Design review: a nanobody against an ACT domain-containing protein

The target is an ACT domain-containing protein from an unclassified Acidobacteriota, and the chain used may be only one domain of it. ACT domains are small folds, often found in proteins regulated by small molecules. The binder is a nanobody of 114 residues.

Target sequence: MTTIASTTGLIVEYHNIPGALMRVLNCFTRRGLVIDAVQCGPAGQRHRARVVVEAQPITIEQTVRELESTVGVDSVSPMGPAEAAQLVRNVLP
Starting binder sequence: DVQLQESGGGLVQAGGSLRLSCAASGSISDFLLMGWWRQAPGKEREFVARINSDGDTKLADSVKGRFTISIDSAENTLALQMNRLKPEDTAVYYCFALYNQGYWGQGTQVTVSS

Predicted complex (target, then binder):
Amino acid sequence: MTTIASTTGLIVEYHNIPGALMRVLNCFTRRGLVIDAVQCGPAGQRHRARVVVEAQPITIEQTVRELESTVGVDSVSPMGPAEAAQLVRNVLP
Amino acid sequence: DVQLQESGGGLVQAGGSLRLSCAASGSISDFLLMGWWRQAPGKEREFVARINSDGDTKLADSVKGRFTISIDSAENTLALQMNRLKPEDTAVYYCFALYNQGYWGQGTQVTVSS
């Protein structure tokens, strides 16, 4: 009740098998999180989704656990605050 | 605000061991999640291991069976025991902790020579 939501960025490394990206994004939307930015695409032999959300810390902890248990997901990493802010600010001219 | 300081890095021969420690300025029992990430030159930061407040752990496939993550409550530290080190483990290792927000340490260099 007193914990304020903050901007948090997560980087999800996953194998691009059928339904994988949707399962990754559902981990966020199922919790009703506001997604501020998403950037995804190939990263070597895997895919990487960079997702910036507004969330309380306990919700982030729970989301990380769910992502780690999601089929196709190899790892979840937090972004630095500057990286997360830059992703949100990226506006194409 | 919580400050994190890594120690224990250094130069070691392949097959050797190192133990990294991460000291926290706040009580280590108050974290939601702590862990280790590493970054090799020219590469993105990658996951190594994490531990949640209930003791649940996750390790990257590349380090399973070789690395162990733990909390030392008496020392107020997070530890990473690294055994059977390989040259590909060479990186700067960063401690991360989630309390009221996320905090990163400054990193400690680990170099594994062949």

Numbering is sequential along each chain, so it does not follow antibody schemes. The site combined a helix carrying E61, V64, R65 and E68 with a strand carrying S75, S77 and P78. In the starting pose, binder L32 and L33 (CDR1) lay against E61 and V64. R50 and D54 (CDR2) formed salt bridges with E68 and R65. Framework W37 hydrogen-bonded to S77, framework F47 sat on S75, and F96 (CDR3) covered P78.

Structures and outcomes alike were computed: each effect is a structure prediction model's score for the interface, and no experiment has confirmed any of them. Each design was built on the reference, the best design so far. Its swaps were kept only if it was predicted to do better.

Design 1 carried K58R/L98Q. In the binder, K58 (CDR2) lightly brushed target D74, and L98 (CDR3) did the same to I60. Tagged K58R/L98Q, the binder was predicted to bind the target far less readily. The model could no longer place it with confidence, so there were no new contacts to read. K58R preserved the positive charge, while L98Q put a polar group near an apolar residue, which may have hurt.

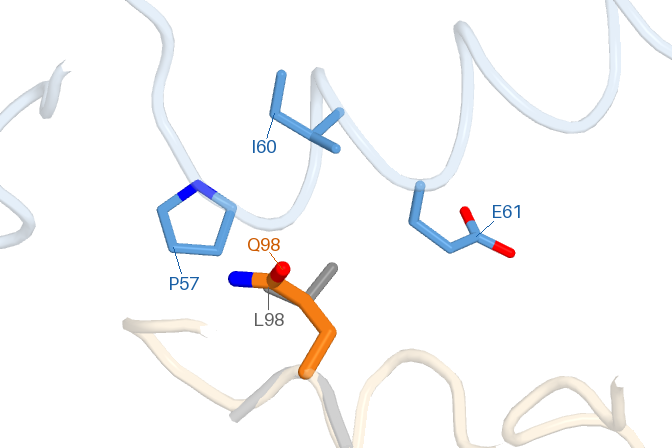
L98Q near target P57, I60 and E61, with the old side chain in gray, the new one in orange and the target's residues in blue. The close-ups each come from a single predicted structure, whose polar contacts are dashed; a bond that most other predictions lack is treated as absent in the text.

Design 2 carried D56E alone. D56 (CDR2) had no lasting contact with the target. The binder bearing D56E was predicted to perform about like the reference, which stayed in place. E56 touched nothing either, although L33 lost its contact with V64. The small effect fits a swap that kept the charge at a position away from the interface.

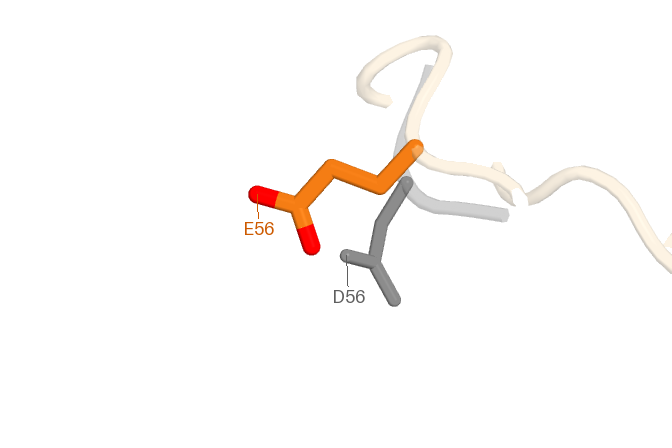
D56E, with no target residue close enough to be drawn.

Design 3 carried L32R/D54L/Y99R. L32 lay on E61, D54 held its salt bridge with R65, and Y99 (CDR3) had no steady contact. The L32R/D54L/Y99R variant was predicted to bind far less strongly than the reference, and its placement was too uncertain to interpret. Leucine cannot pair with R65 as an acid does, which may have contributed, but the three swaps cannot be separated.

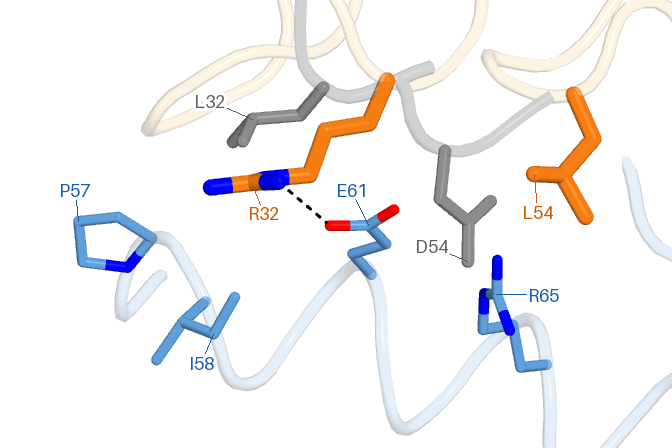
L32R and D54L near target P57, I58, E61 and R65.

Design 4 carried L32I alone, at the CDR1 position that had rested on E61. Following L32I, the binder was predicted to bind the target more tightly, and it became the reference. I32 now touched I60 and V64 as well as E61, and neighboring L33 gained V76. The likely gain was more apolar contact with the helix.

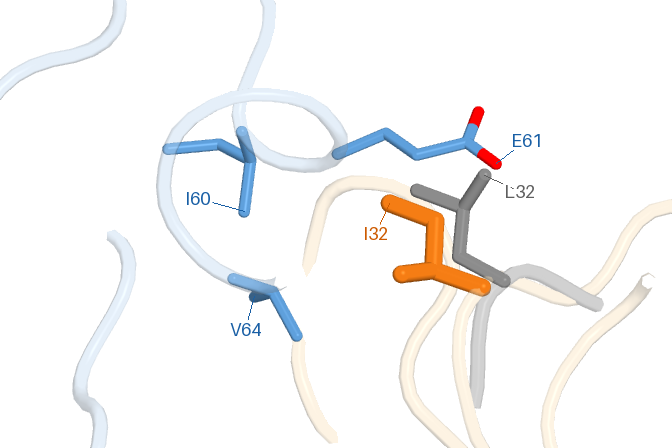
L32I near target I60, E61 and V64.

Design 5 carried L33Y/F96Y/L98V. In the reference, L33 sat against V64 and V76, F96 against S77 and P78, and L98 against P78. Tagged L33Y/F96Y/L98V, the binder was expected to bind far less readily, with no trustworthy placement. Two of the swaps added a polar hydroxyl and the third shortened an apolar side chain, any of which may have suited this greasy patch poorly.

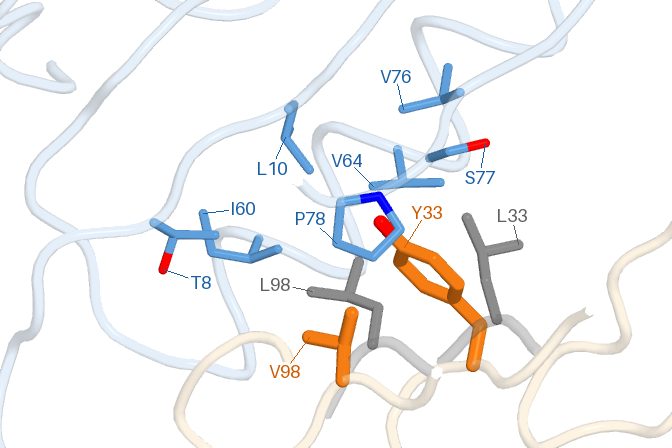
L33Y and L98V near target T8, L10, I60, V64, V76, S77 and P78.

Design 6 carried I32G/L33F/Q101P. I32 touched I60, E61 and V64, L33 touched V64 and V76, and Q101 (CDR3) grazed S6 and T7. The binder bearing I32G/L33F/Q101P was predicted to underperform the reference. The pose moved: G32 only skimmed P57 and E61, F33 lay on E61 and V64, and P101 stayed near T7. F47 lost S75, and the binder's D61 lost its salt bridge with target R46. Glycine has no side chain to cover the helix, a plausible part of the loss.

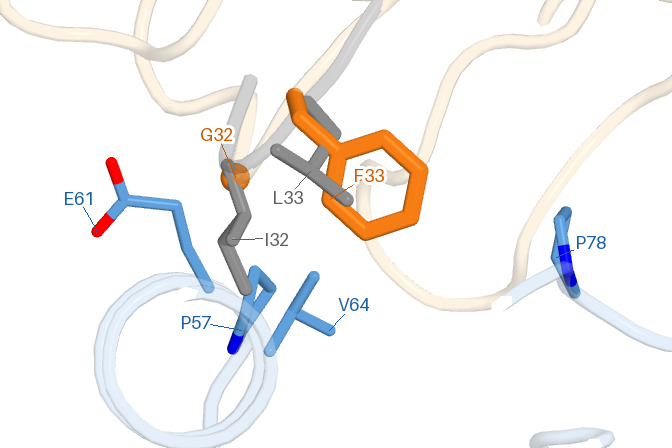
I32G and L33F near target P57, E61, V64 and P78.

Design 7 carried S53G/L98F. S53 (CDR2) hydrogen-bonded to E61 and R65, while L98 rested on P78. The S53G/L98F variant was predicted to bind far less strongly than the reference. F98 actually reached more of the target, touching T8, L10, I60 and P78. But G53 made no steady contact, and the D61 salt bridge with R46 disappeared. Losing the serine's polar group may have mattered, though the contacts do not account for so large a drop.

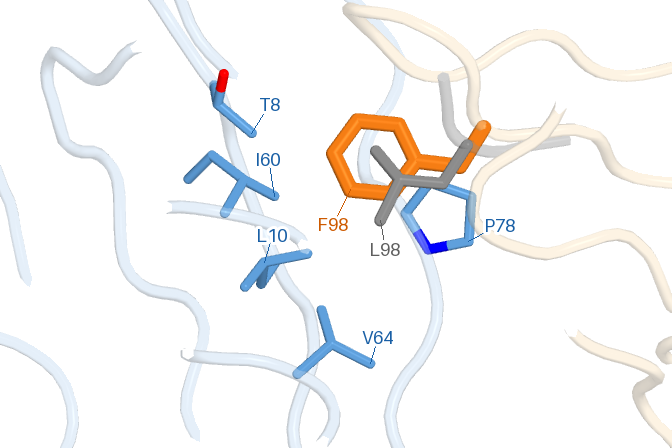
L98F near target T8, L10, I60, V64 and P78.

Design 8 carried S53D/L98A, at the same two positions and with the same starting contacts. Following S53D/L98A, the binder was predicted to bind the target far less tightly, and its pose could not be relied on. Alanine offers much less apolar surface than leucine, and that may have weakened the contact near P78. The share owed to S53D is unknown.

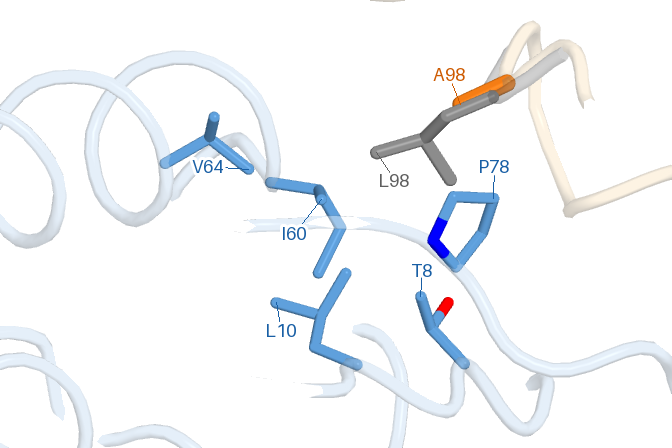
L98A near target T8, L10, I60, V64 and P78.

Design 9 carried G102D alone. G102 (CDR3) passed close to P78, M79, G80 and P81 with only light contact. Tagged G102D, the binder was predicted to bind far less readily, and the model lost confidence in its position. A likely reason is that a side chain was added where glycine had none, close to the target.

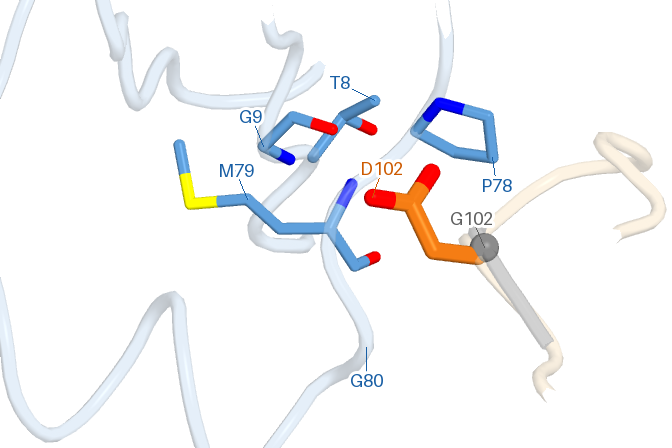
G102D near target T8, G9, P78, M79 and G80.

Design 10 carried I32R/L33I/N100A. I32 covered I60, E61 and V64, L33 covered V64 and V76, and the backbone of N100 (CDR3) hydrogen-bonded to T8. The binder bearing I32R/L33I/N100A was predicted to underperform the reference. In a shifted pose, R32 formed a salt bridge with E61 and touched P57 and I58, I33 lay on E61 and V64, and the backbone bond of residue 100 moved to S6. The new charge pair perhaps did not repay the apolar contact lost at I60 and V64.

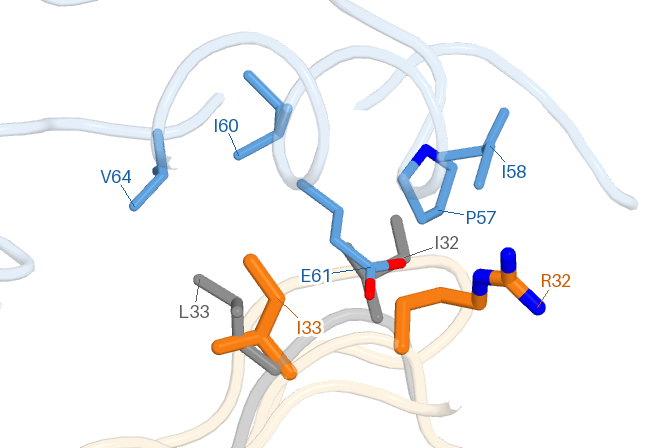
I32R and L33I near target P57, I58, I60, E61 and V64.

Design 11 carried F96M/Y99V. F96 lay on S77 and P78, while Y99 had no steady contact. The F96M/Y99V variant was predicted to bind more strongly than the reference, and both swaps were carried forward. M96 kept P78 but not S77, which framework W104 now covered. V99 still touched nothing, and two polar contacts elsewhere were lost. The contacts do not clearly explain the gain or show which swap produced it.

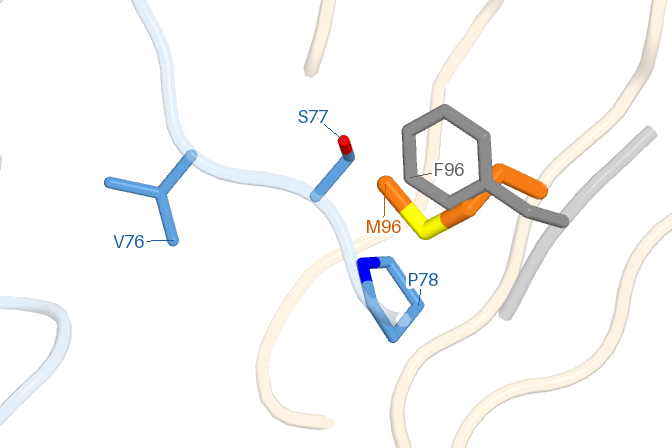
F96M near target V76, S77 and P78.

Design 12 carried V99G/N100D. V99 made no steady contact, and N100 grazed S6, T8 and P57. Following V99G/N100D, the binder was predicted to bind the target less tightly. D100 settled on P57, and K58 hydrogen-bonded to the backbone of V73, but I32 lost I60 and L98 lost P78. Glycine's extra flexibility may have loosened the CDR3 loop, though the pair leaves this unresolved.

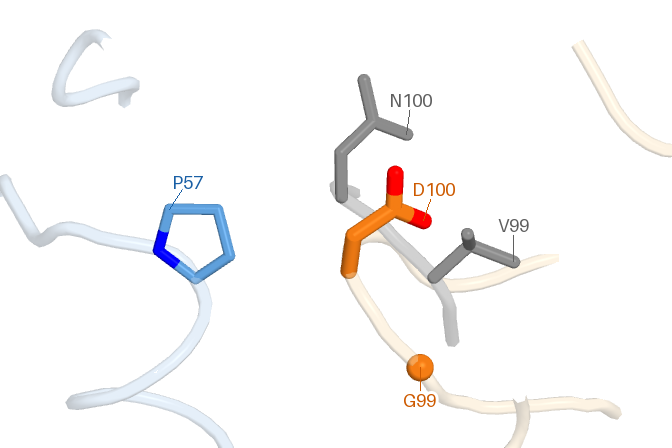
V99G and N100D near target P57.

Design 13 carried Y103L alone. Y103 (CDR3) lightly touched P78. Tagged Y103L, the binder was predicted to bind less readily. L103 had no steady contact, and new backbone hydrogen bonds from N100 to T8 and between G102 and M79 did not make up for it. Loss of the aromatic ring beside P78 is a reasonable suspect.

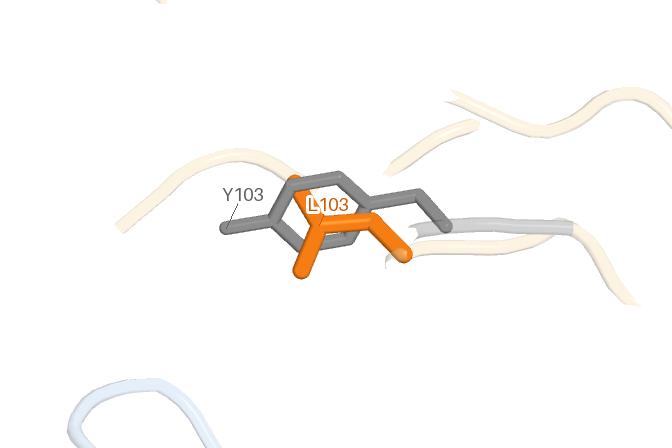
Y103L, with no target residue close enough to be drawn.

Design 14 carried M96W/A97S/N100D. M96 lay on P78, A97 (CDR3) skimmed it, and N100 grazed S6, T8 and P57. The binder bearing M96W/A97S/N100D was predicted to outperform the reference and replaced it, with all three swaps kept. W96 covered S77 and P78, S97 still skimmed P78, and the backbone of D100 hydrogen-bonded to T8. W37 also gained I11, R48 and a hydrogen bond to S77. Tryptophan's broad aromatic surface probably suited P78, but no single swap can be credited.

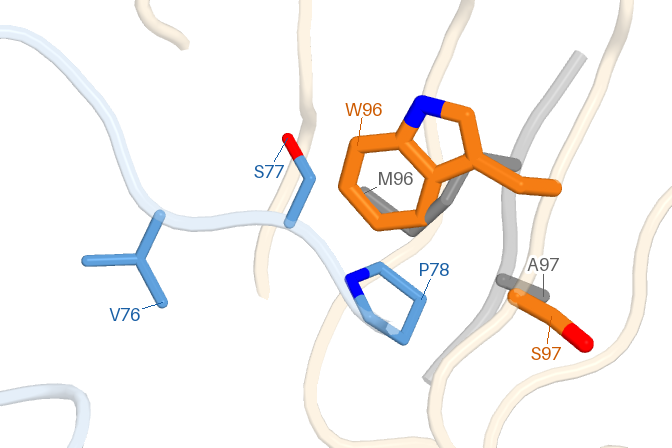
M96W and A97S near target V76, S77 and P78.

Design 15 carried S53Q/D100Q/G102I. S53 now only grazed E61 and R65, the backbone of D100 bonded to T8, and G102 skimmed P78 through P81. The S53Q/D100Q/G102I variant was predicted to bind far less strongly than the reference, with no dependable pose. Bulk added at G102 may have been one cause among the three swaps.

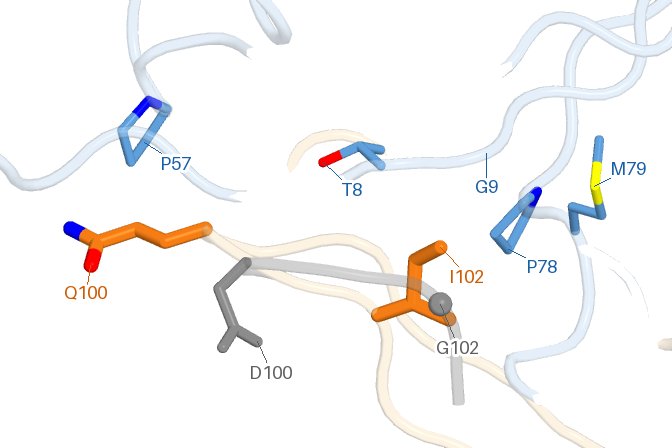
D100Q and G102I near target T8, G9, P57, P78 and M79.

Design 16 carried I32E/G102M. I32 covered I60, E61 and V64, and G102 skimmed the P78 to P81 stretch. Following I32E/G102M, the binder was predicted to bind far less tightly. The pose shifted, E32 touched P57, I58 and E61, and M102 lay on P78, while W37 lost I11, R48 and S77. An acid beside E61 probably met repulsion from its like charge.

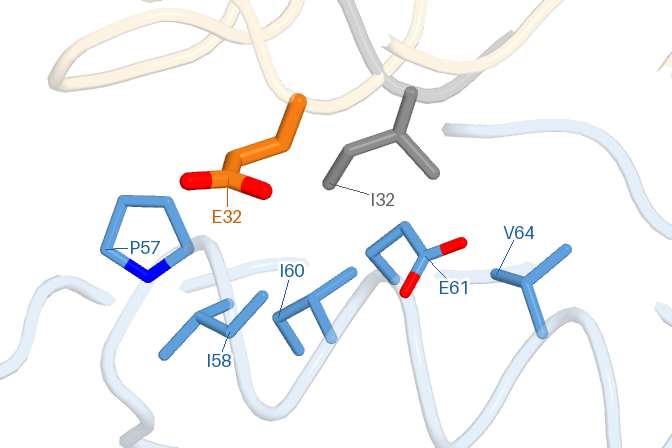
I32E near target P57, I58, I60, E61 and V64.

Design 17 carried L33H/S53T. L33 lay on V64, and S53 grazed E61 and R65. Tagged L33H/S53T, the binder was predicted to bind far less readily. Yet H33 still touched V64 and T53 still grazed the same pair. I32 lost V64, and the binder's R45 came near target R50, a like charge. Histidine's greater polarity may have suited V64 poorly, but these modest changes do not explain the size of the drop.

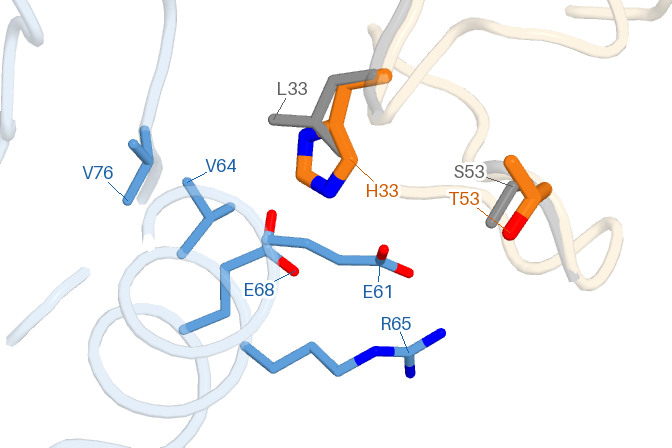
L33H and S53T near target E61, V64, R65, E68 and V76.

Design 18 carried L33F/G102Y. L33 rested on V64, and G102 skimmed P78, M79, G80 and P81. The binder bearing L33F/G102Y was predicted to fall far short of the reference, and no confident placement emerged. Both swaps added bulk at close-fitting positions, a plausible reason.

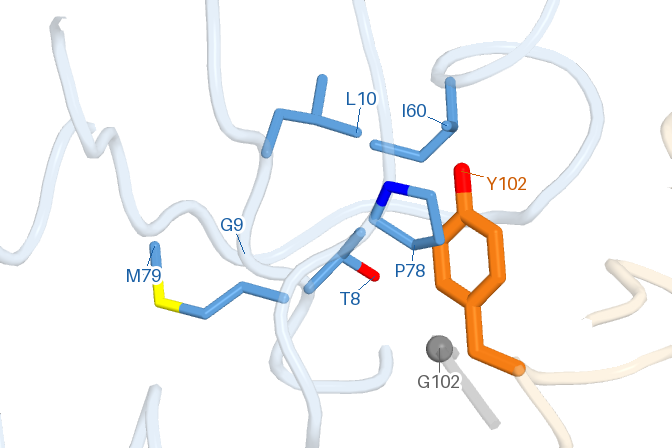
G102Y near target T8, G9, L10, I60, P78 and M79.

The best design overall was therefore the one from design 14, carrying L32I/F96W/A97S/Y99V/N100D relative to the start. It was predicted to bind far more strongly than the starting binder, in a confidently modelled pose.

Final binder sequence: DVQLQESGGGLVQAGGSLRLSCAASGSISDFILMGWWRQAPGKEREFVARINSDGDTKLADSVKGRFTISIDSAENTLALQMNRLKPEDTAVYYCWSLVDQGYWGQGTQVTVSS

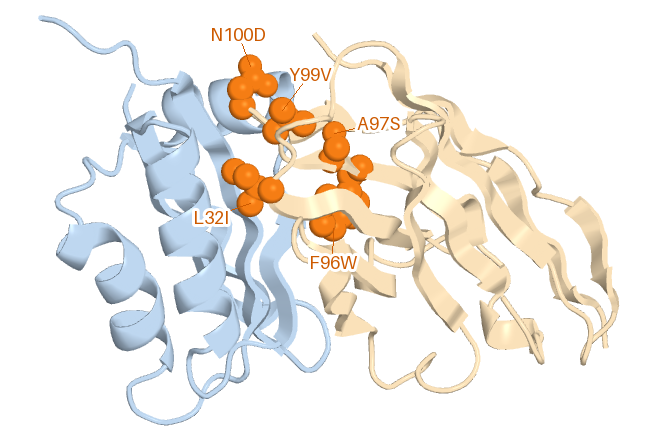
The whole final complex, with the target in pale blue, the binder in pale orange and the side chains that differ from the start as orange spheres.

What this target wants, as far as the predictions go, is an apolar center with charge pairs beside it. On the helix, they favor isoleucine at binder position 32, against I60, E61 and V64; glycine, arginine and glutamate there all came in weaker designs. Leucine at 33 is favored against V64, since tyrosine, phenylalanine, isoleucine and histidine all appeared in losing combinations. Leucine at 98, near L10 and P78, has similar support: polar, smaller and aromatic replacements all coincided with large losses, though never alone.

On the strand, a large aromatic at 96 is favored over S77 and P78. Tryptophan came with the best result, but alongside other swaps, and tyrosine appeared in a losing set. Y103 is best kept, as its swap to leucine was tested alone. G102 should stay glycine: aspartate alone was costly, and isoleucine, methionine and tyrosine all came in much weaker designs.

Around this center, the salt bridges from R50 to E68 and from D54 to R65 look worth keeping, although R50 was never varied and D54 only in a group. S53 is also best left alone, with the same doubt. Position 100 is less settled: aspartate appeared in both a weaker and a stronger design, and its contact with T8 came from the backbone. The main things to avoid are charge at 32, bulk at 102 and polar groups facing the apolar patch.